The target is bacterial glutamine synthetase.

Target sequence: MIVEIGERIATIKNAVDDMVDTRRQVNKIEHEYEKAVAYHDKVLPYFDIIRYNTDKLEMIIDDEMWTLPKYRELLFIR

Starting minibinder sequence: PSEEEALRYKAAAARIIIMAAEAQAPGKTEEIQEFKDVLEEGVENRDKDALASLINEVNDFIDEVEAQ

In silico complex, binder last:
């Protein structure tokens, strides 16, 4: 349970970091249509990873909110 | 690509950039909601110039947040 929470958070953070780097590269494309395609093809897949792991984490936190309130603070770490 | 297809990709790009803003500035709820409202309006009106401006505006917002 706690190990899974830590693993999900680490996965989300790594995916966000990679998404940020990729977004910056895609932003350099001048042609608006090619840039839009690049957002779809290169940036969007990271959000599938983020959403999947966030959904799993929310299910765990929902079950534990009544007994372990300190874990809700982990969801808001900067 | 058709004109409609190009518009859909631009709208999708704007949505993706707003998702990036959510990931990087989760506490900026009001600003992010305003971006979402502008996106919805731009899609409804099929306003490609508004969508392009939105993409730039959200990217500038993200860059400003990263600088702080």
């Amino acid at each position: 349970m706690i190990v899974e929470i830590g693993e999900r958070i680490a996965t989300i953070k790594n995916a966000v970091d990679d998404m940020v780097d990729t977004r910056r590269q895609v932003n350099k494309i001048e042609h608006e249509y090619e840039k839009a395609v690049a957002y779809h093809d290169k940036v969007l897949p990271y959000f599938d990873i983020i959403r999947y792991n966030t959904d799993k984490l929310e299910m765990i936190i929902d079950d534990e909110m009544w007994t372990l309130p300190k874990y809700r603070e982990l969801l808001f770490i900067r | 690509p058709s004109e409609e297809e190009a518009l859909r990709y631009k709208a999708a790009a704007a949505r993706i950039i707003i998702m990036a803003a959510e990931a990087q500035a989760p506490g900026k709820t009001e600003e992010i909601q305003e971006f979402k409202d502008v996106l919805e309006e731009g899609v409804e009106n099929r306003d490609k110039d508004a969508l392009a401006s939105l993409i730039n505006e959200v990217n500038d917002f993200i860059d400003e947040v990263e600088a702080q």

Nothing here was measured in a lab: every structure and every effect on binding is a computed prediction.

## Design 1: E66Q

The starting sequence is the first template, the best design so far against which a variant is judged. E66Q alters a glutamate on binder helix 3 that forms salt bridges with target R23 and R24. The short version: worse predicted binding. No reliable complex emerges, but glutamine keeps the size and drops the charge, so the charge probably matters.

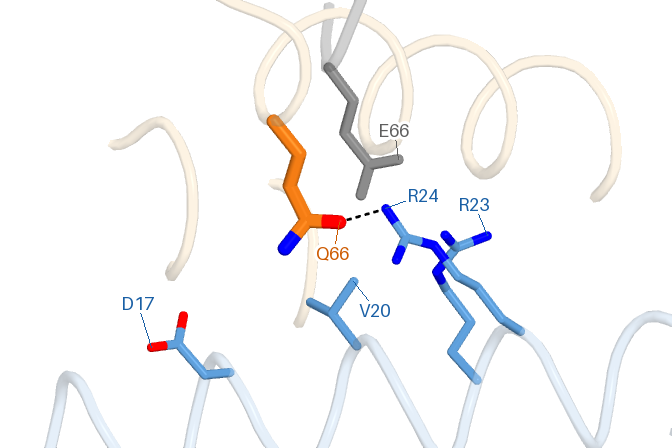
E66Q, with the old side chain in gray, the new one in orange, and target D17, V20, R23 and R24 in blue. Throughout, dashed lines are the polar contacts of just the one model drawn; the text follows the consensus of the predictions, so the two can differ.

## Design 2: I55E

Binder I55, also on helix 3, only grazes target Y39. Predicted binding with I55E worsens. The variant cannot be placed with confidence, and so slight an original contact does not explain the loss.

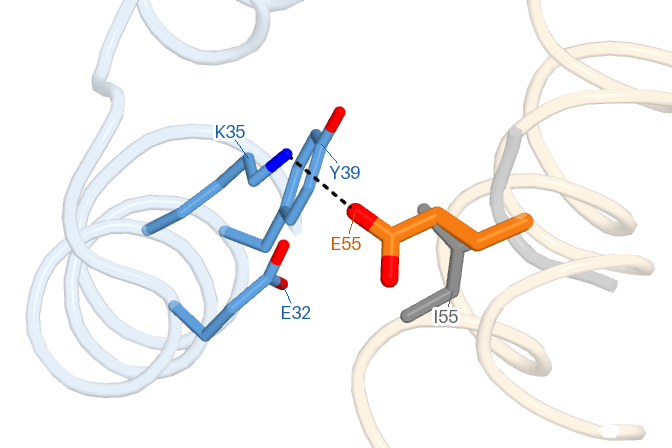
I55E beside target E32, K35 and Y39.

## Design 3: A20W

A20W replaces a helix 1 alanine that rests against target M19. The computed verdict is that it destabilizes binding. There is no trustworthy structure to inspect, though tryptophan may simply be too large for the space.

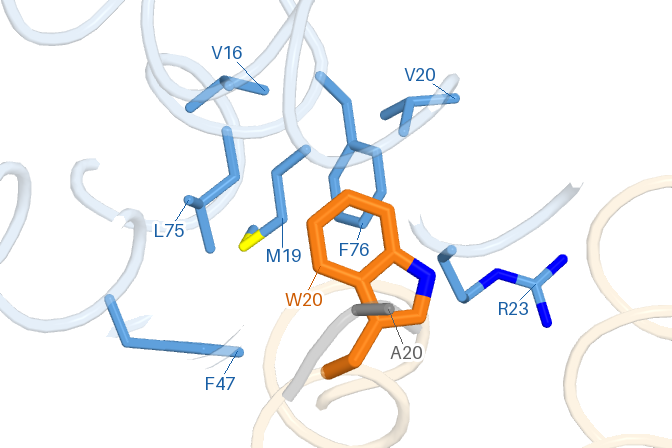
A20W among target residues including M19, V20, R23 and F47.

## Design 4: I62L

Binder I62, on helix 3, lies against target R23. The I62L variant's predicted grip is tighter than before, and it becomes the template. Leucine still meets R23, while binder M19 gains target L44 and binder D63 loses its salt bridge to R23. Moving the side chain's branch point may let the helices settle more comfortably.

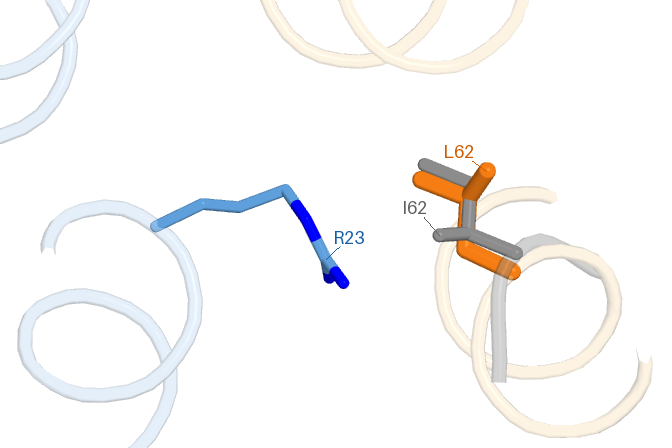
I62L next to target R23.

## Design 5: A13R/A23L

On helix 1, binder A13 sits against target A36 and Y39, while binder A23 skims target V16, M19 and F47. In short, A13R/A23L is predicted to bind worse, and the template stays.

The new leucine contacts target F47 and I50. The arginine forms a salt bridge with target E32 and touches Y39, but also lies against the positive K35. Binder N59 loses its hydrogen bond to target N27. Charge repulsion is a plausible cause, although neither substitution is tested alone.

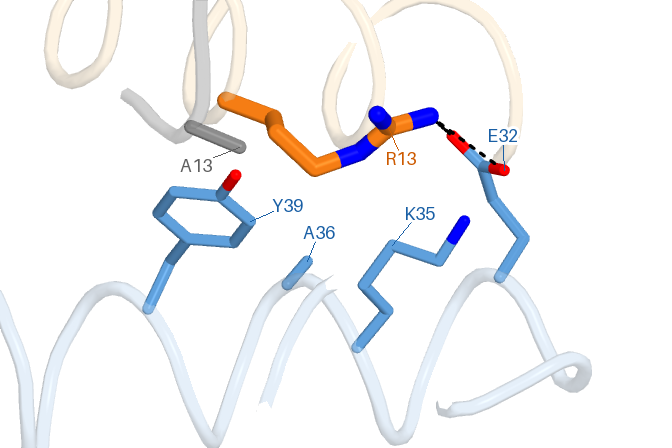
A13R with target E32, K35, A36 and Y39.

## Design 6: I16Q

Binder I16, on helix 1, nestles among target Y39, H40, V43 and L44. Modelled binding with I16Q worsens sharply, leaving no dependable arrangement of the two proteins. A polar amide is probably costly to bury in this largely hydrophobic patch.

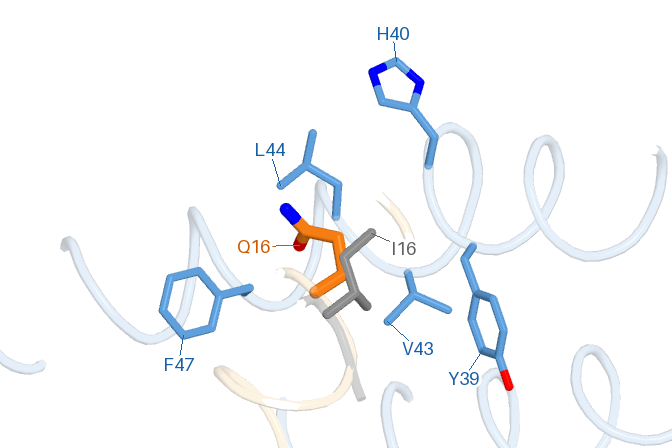
I16Q with target Y39, H40, V43, L44 and F47.

## Design 7: Y9W

Y9W enlarges a helix 1 aromatic that covers target Y33, A36, V37 and H40. The change is predicted to be neutral for binding and is not kept. Tryptophan reaches the same residues, so the larger ring system seems to add nothing.

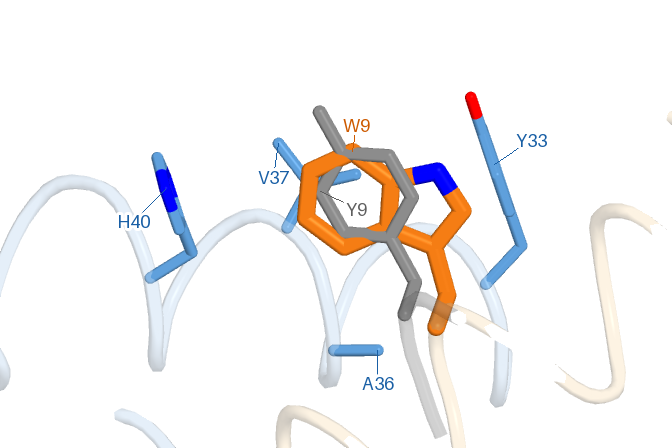
Y9W against target Y33, A36, V37 and H40.

## Design 8: Y9M

Y9M swaps that same tyrosine for a flexible, nonaromatic side chain. This variant's grip is expected to be tighter, making it the new template.

Methionine keeps the same partners. Elsewhere, binder E5 now leans on target Y33, binder N59 on target N27, and binder D63 regains its salt bridge to target R23. A pliable side chain may help these other contacts settle.

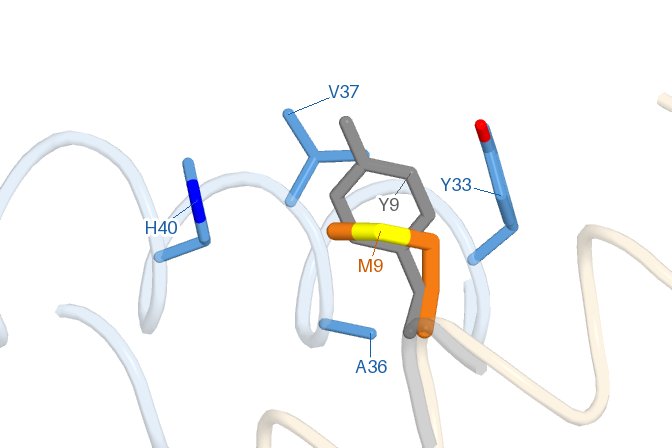
Y9M against target Y33, A36, V37 and H40.

## Design 9: P1D/D63G

Binder P1, in the N-terminal loop, touches target Y33, and binder D63, on helix 3, pairs with target R23. The short version for P1D/D63G: much worse predicted binding. No convincing complex is found. Glycine cannot form the salt bridge and tends to weaken helices, while aspartate lacks proline's nonpolar ring, so either could be responsible.

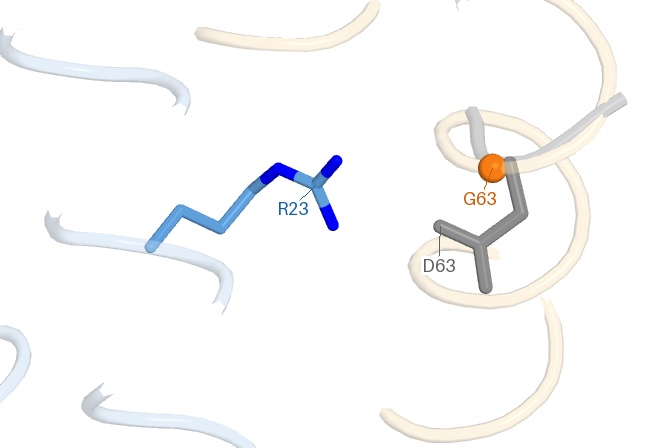
D63G near target R23, with the variant laid onto the earlier design's pose.

## Design 10: E5S/A20F

On helix 1, binder E5 lies against target Y33 and hydrogen-bonds to it, while binder A20 meets target M19. Predicted binding with E5S/A20F worsens greatly.

Serine hardly reaches Y33. Phenylalanine contacts target M19, V20, R23 and F47, yet among other shifts, binder I16 loses target Y39 and binder M19 loses target L44. A bulky ring may pry the helix away, which would fit A20W, but the lost glutamate could matter as much.

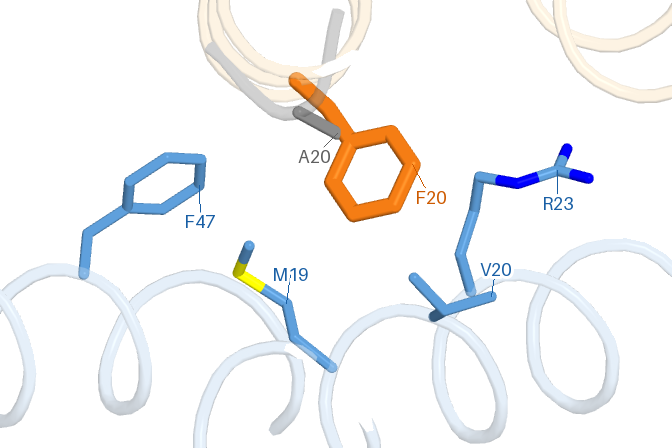
A20F among target M19, V20, R23 and F47.

## Design 11: A6S

A6S adds a hydroxyl to a helix 1 residue that only brushes target Y33 in the template. The computed verdict is neutral for binding, so alanine stays. Serine is just as peripheral, and a new hydrogen bond from binder Q24 to target R23 brings no evident benefit.

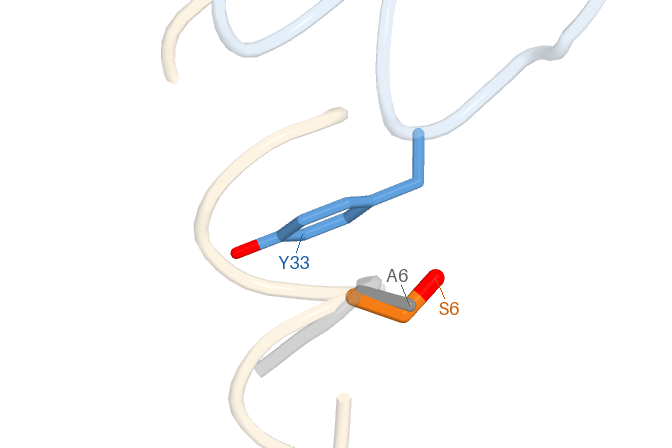
A6S beside target Y33.

## Design 12: E5R/N59T

Binder E5 engages target Y33, while binder N59, on helix 3, hydrogen-bonds to target R23, N27 and Y39. The E5R/N59T variant's predicted grip is far looser than before, and its position on the target is uncertain. Threonine may be too short to sustain asparagine's network, but its effect cannot be separated from the charge reversal at position 5.

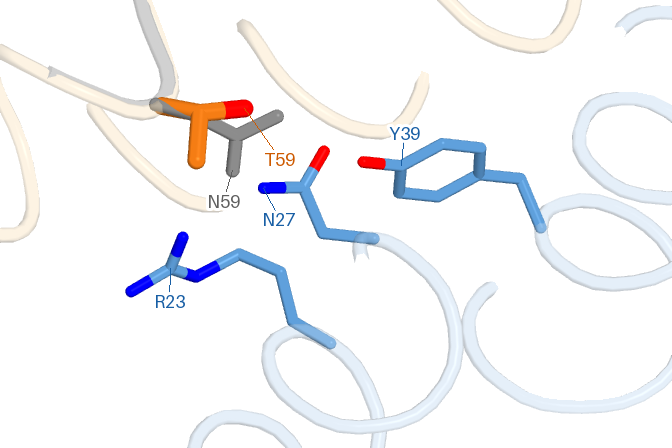
N59T near target R23, N27 and Y39, with the variant laid onto the earlier design's pose.

## Design 13: E5Y

E5Y changes only the binder glutamate that hydrogen-bonds to target Y33. In short, binding is expected to be much worse. Tyrosine still touches Y33 but makes no hydrogen bond to it, though binder Q24 gains one to target R23. This suggests that glutamate's hydrogen bond or charge is important, consistent with the designs containing E5S and E5R.

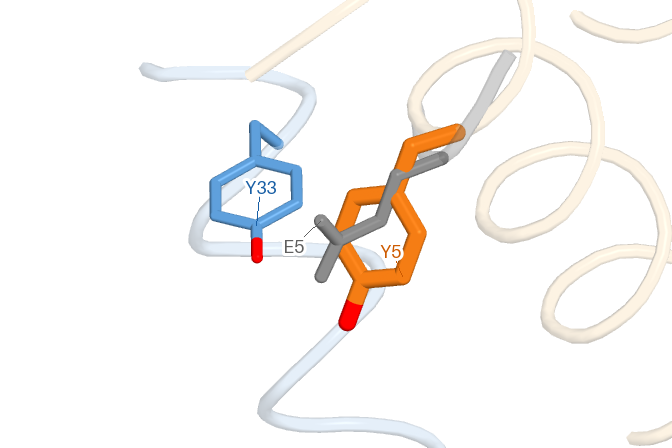
E5Y beside target Y33.

## Design 14: A6K

A6K puts a long, positive side chain where the binder's alanine skims target Y33. Binding is predicted to hold, and the template is unchanged. Lysine makes equally little contact, so this position appears tolerant because it sits at the rim.

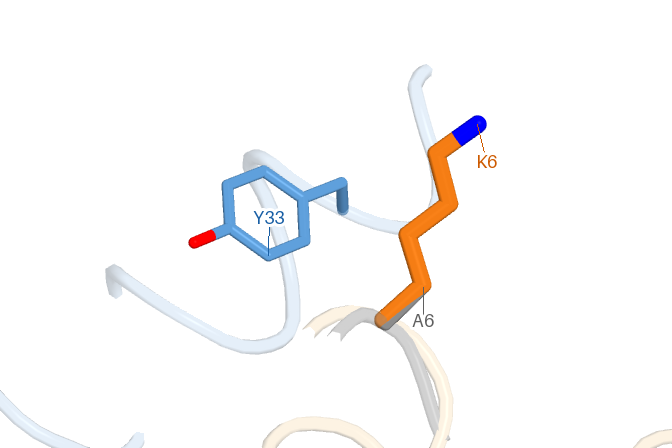
A6K beside target Y33.

## Design 15: I17V

I17V trims one carbon from a helix 1 residue that contacts target R23 and Y39. The substitution is predicted to stabilize binding and joins the template.

Valine keeps Y39 and releases R23, which gains a hydrogen bond from binder Q24 and loses its salt bridge with binder D63. The smaller side chain may give the arginine more room.

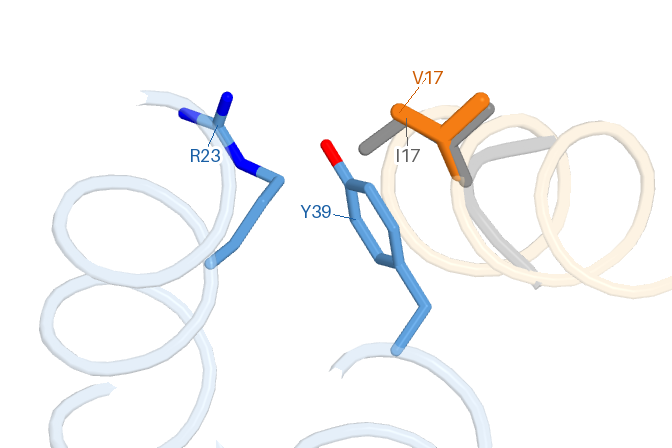
I17V with target R23 and Y39.

## Design 16: M9Y/A23L

On helix 1, binder M9 covers target Y33, A36, V37 and H40, and binder A23 scarcely reaches target M19 and F47. The M9Y/A23L variant's modelled grip is tighter than before, and both substitutions are kept.

The restored tyrosine has the same partners, while leucine reaches target V16, F47 and I50. Binder A6 and E66 gain contact with target Y33 and V20 respectively. Binder D63 recovers its salt bridge, and binder Q24 lets go of target V20 and R23. Since methionine earlier outperformed tyrosine, leucine filling a hydrophobic patch is a plausible explanation, but no variant isolates it.

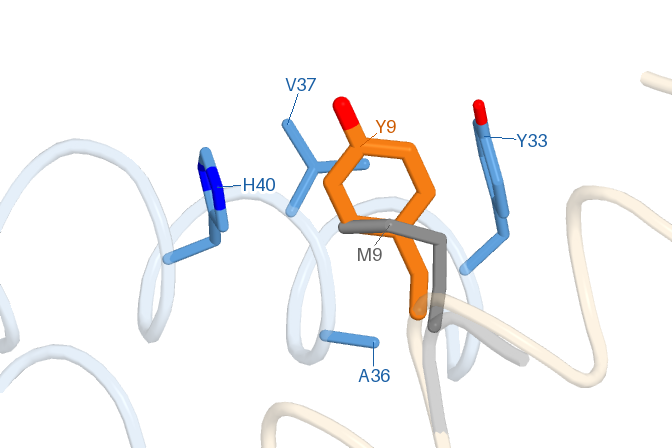
M9Y against target Y33, A36, V37 and H40.

## What the target wants

The best overall is design 16, which carries I17V/A23L/I62L relative to the start. It is predicted to bind far better, with a confidently modelled interface.

Final sequence: PSEEEALRYKAAAARIVIMAAELQAPGKTEEIQEFKDVLEEGVENRDKDALASLINEVNDFLDEVEAQ

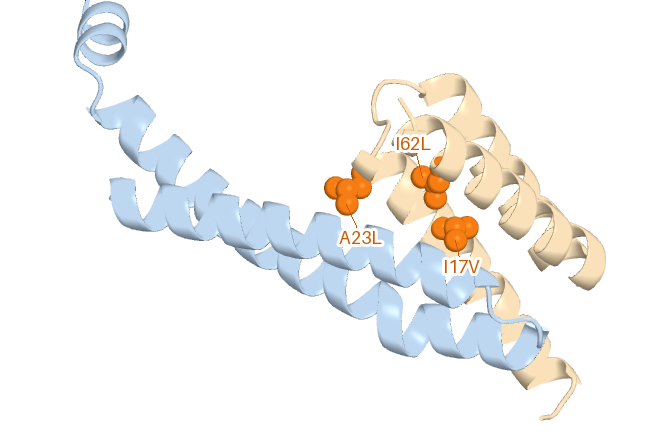
The final complex, with the target in pale blue, the binder in pale orange, and side chains that differ from the start as orange spheres.

The predictions favor a mostly hydrophobic face on binder helix 1. Isoleucine at 16 fits target Y39, H40, V43 and L44, while binder M19 and L23 cover the area around target F47. Position 9 needs a sizeable side chain as far as these variants show, with methionine ahead of the aromatics in direct comparison. Valine is preferred at 17, alanine suits 13 and 20, and position 6 tolerates serine or lysine.

They also favor specific polar partners: binder E5 for target Y33, binder N59 for target R23, N27 and Y39, and binder E66 for target R23 and R24. Binder L62 lies against R23, as does D63, although its salt bridge comes and goes among improved designs.

The predictions argue against a polar residue at 16, a large aromatic at 20, glutamate at 55, and replacing E5 or E66. A13R, N59T, P1D and D63G also warrant caution, though each appears only alongside another substitution.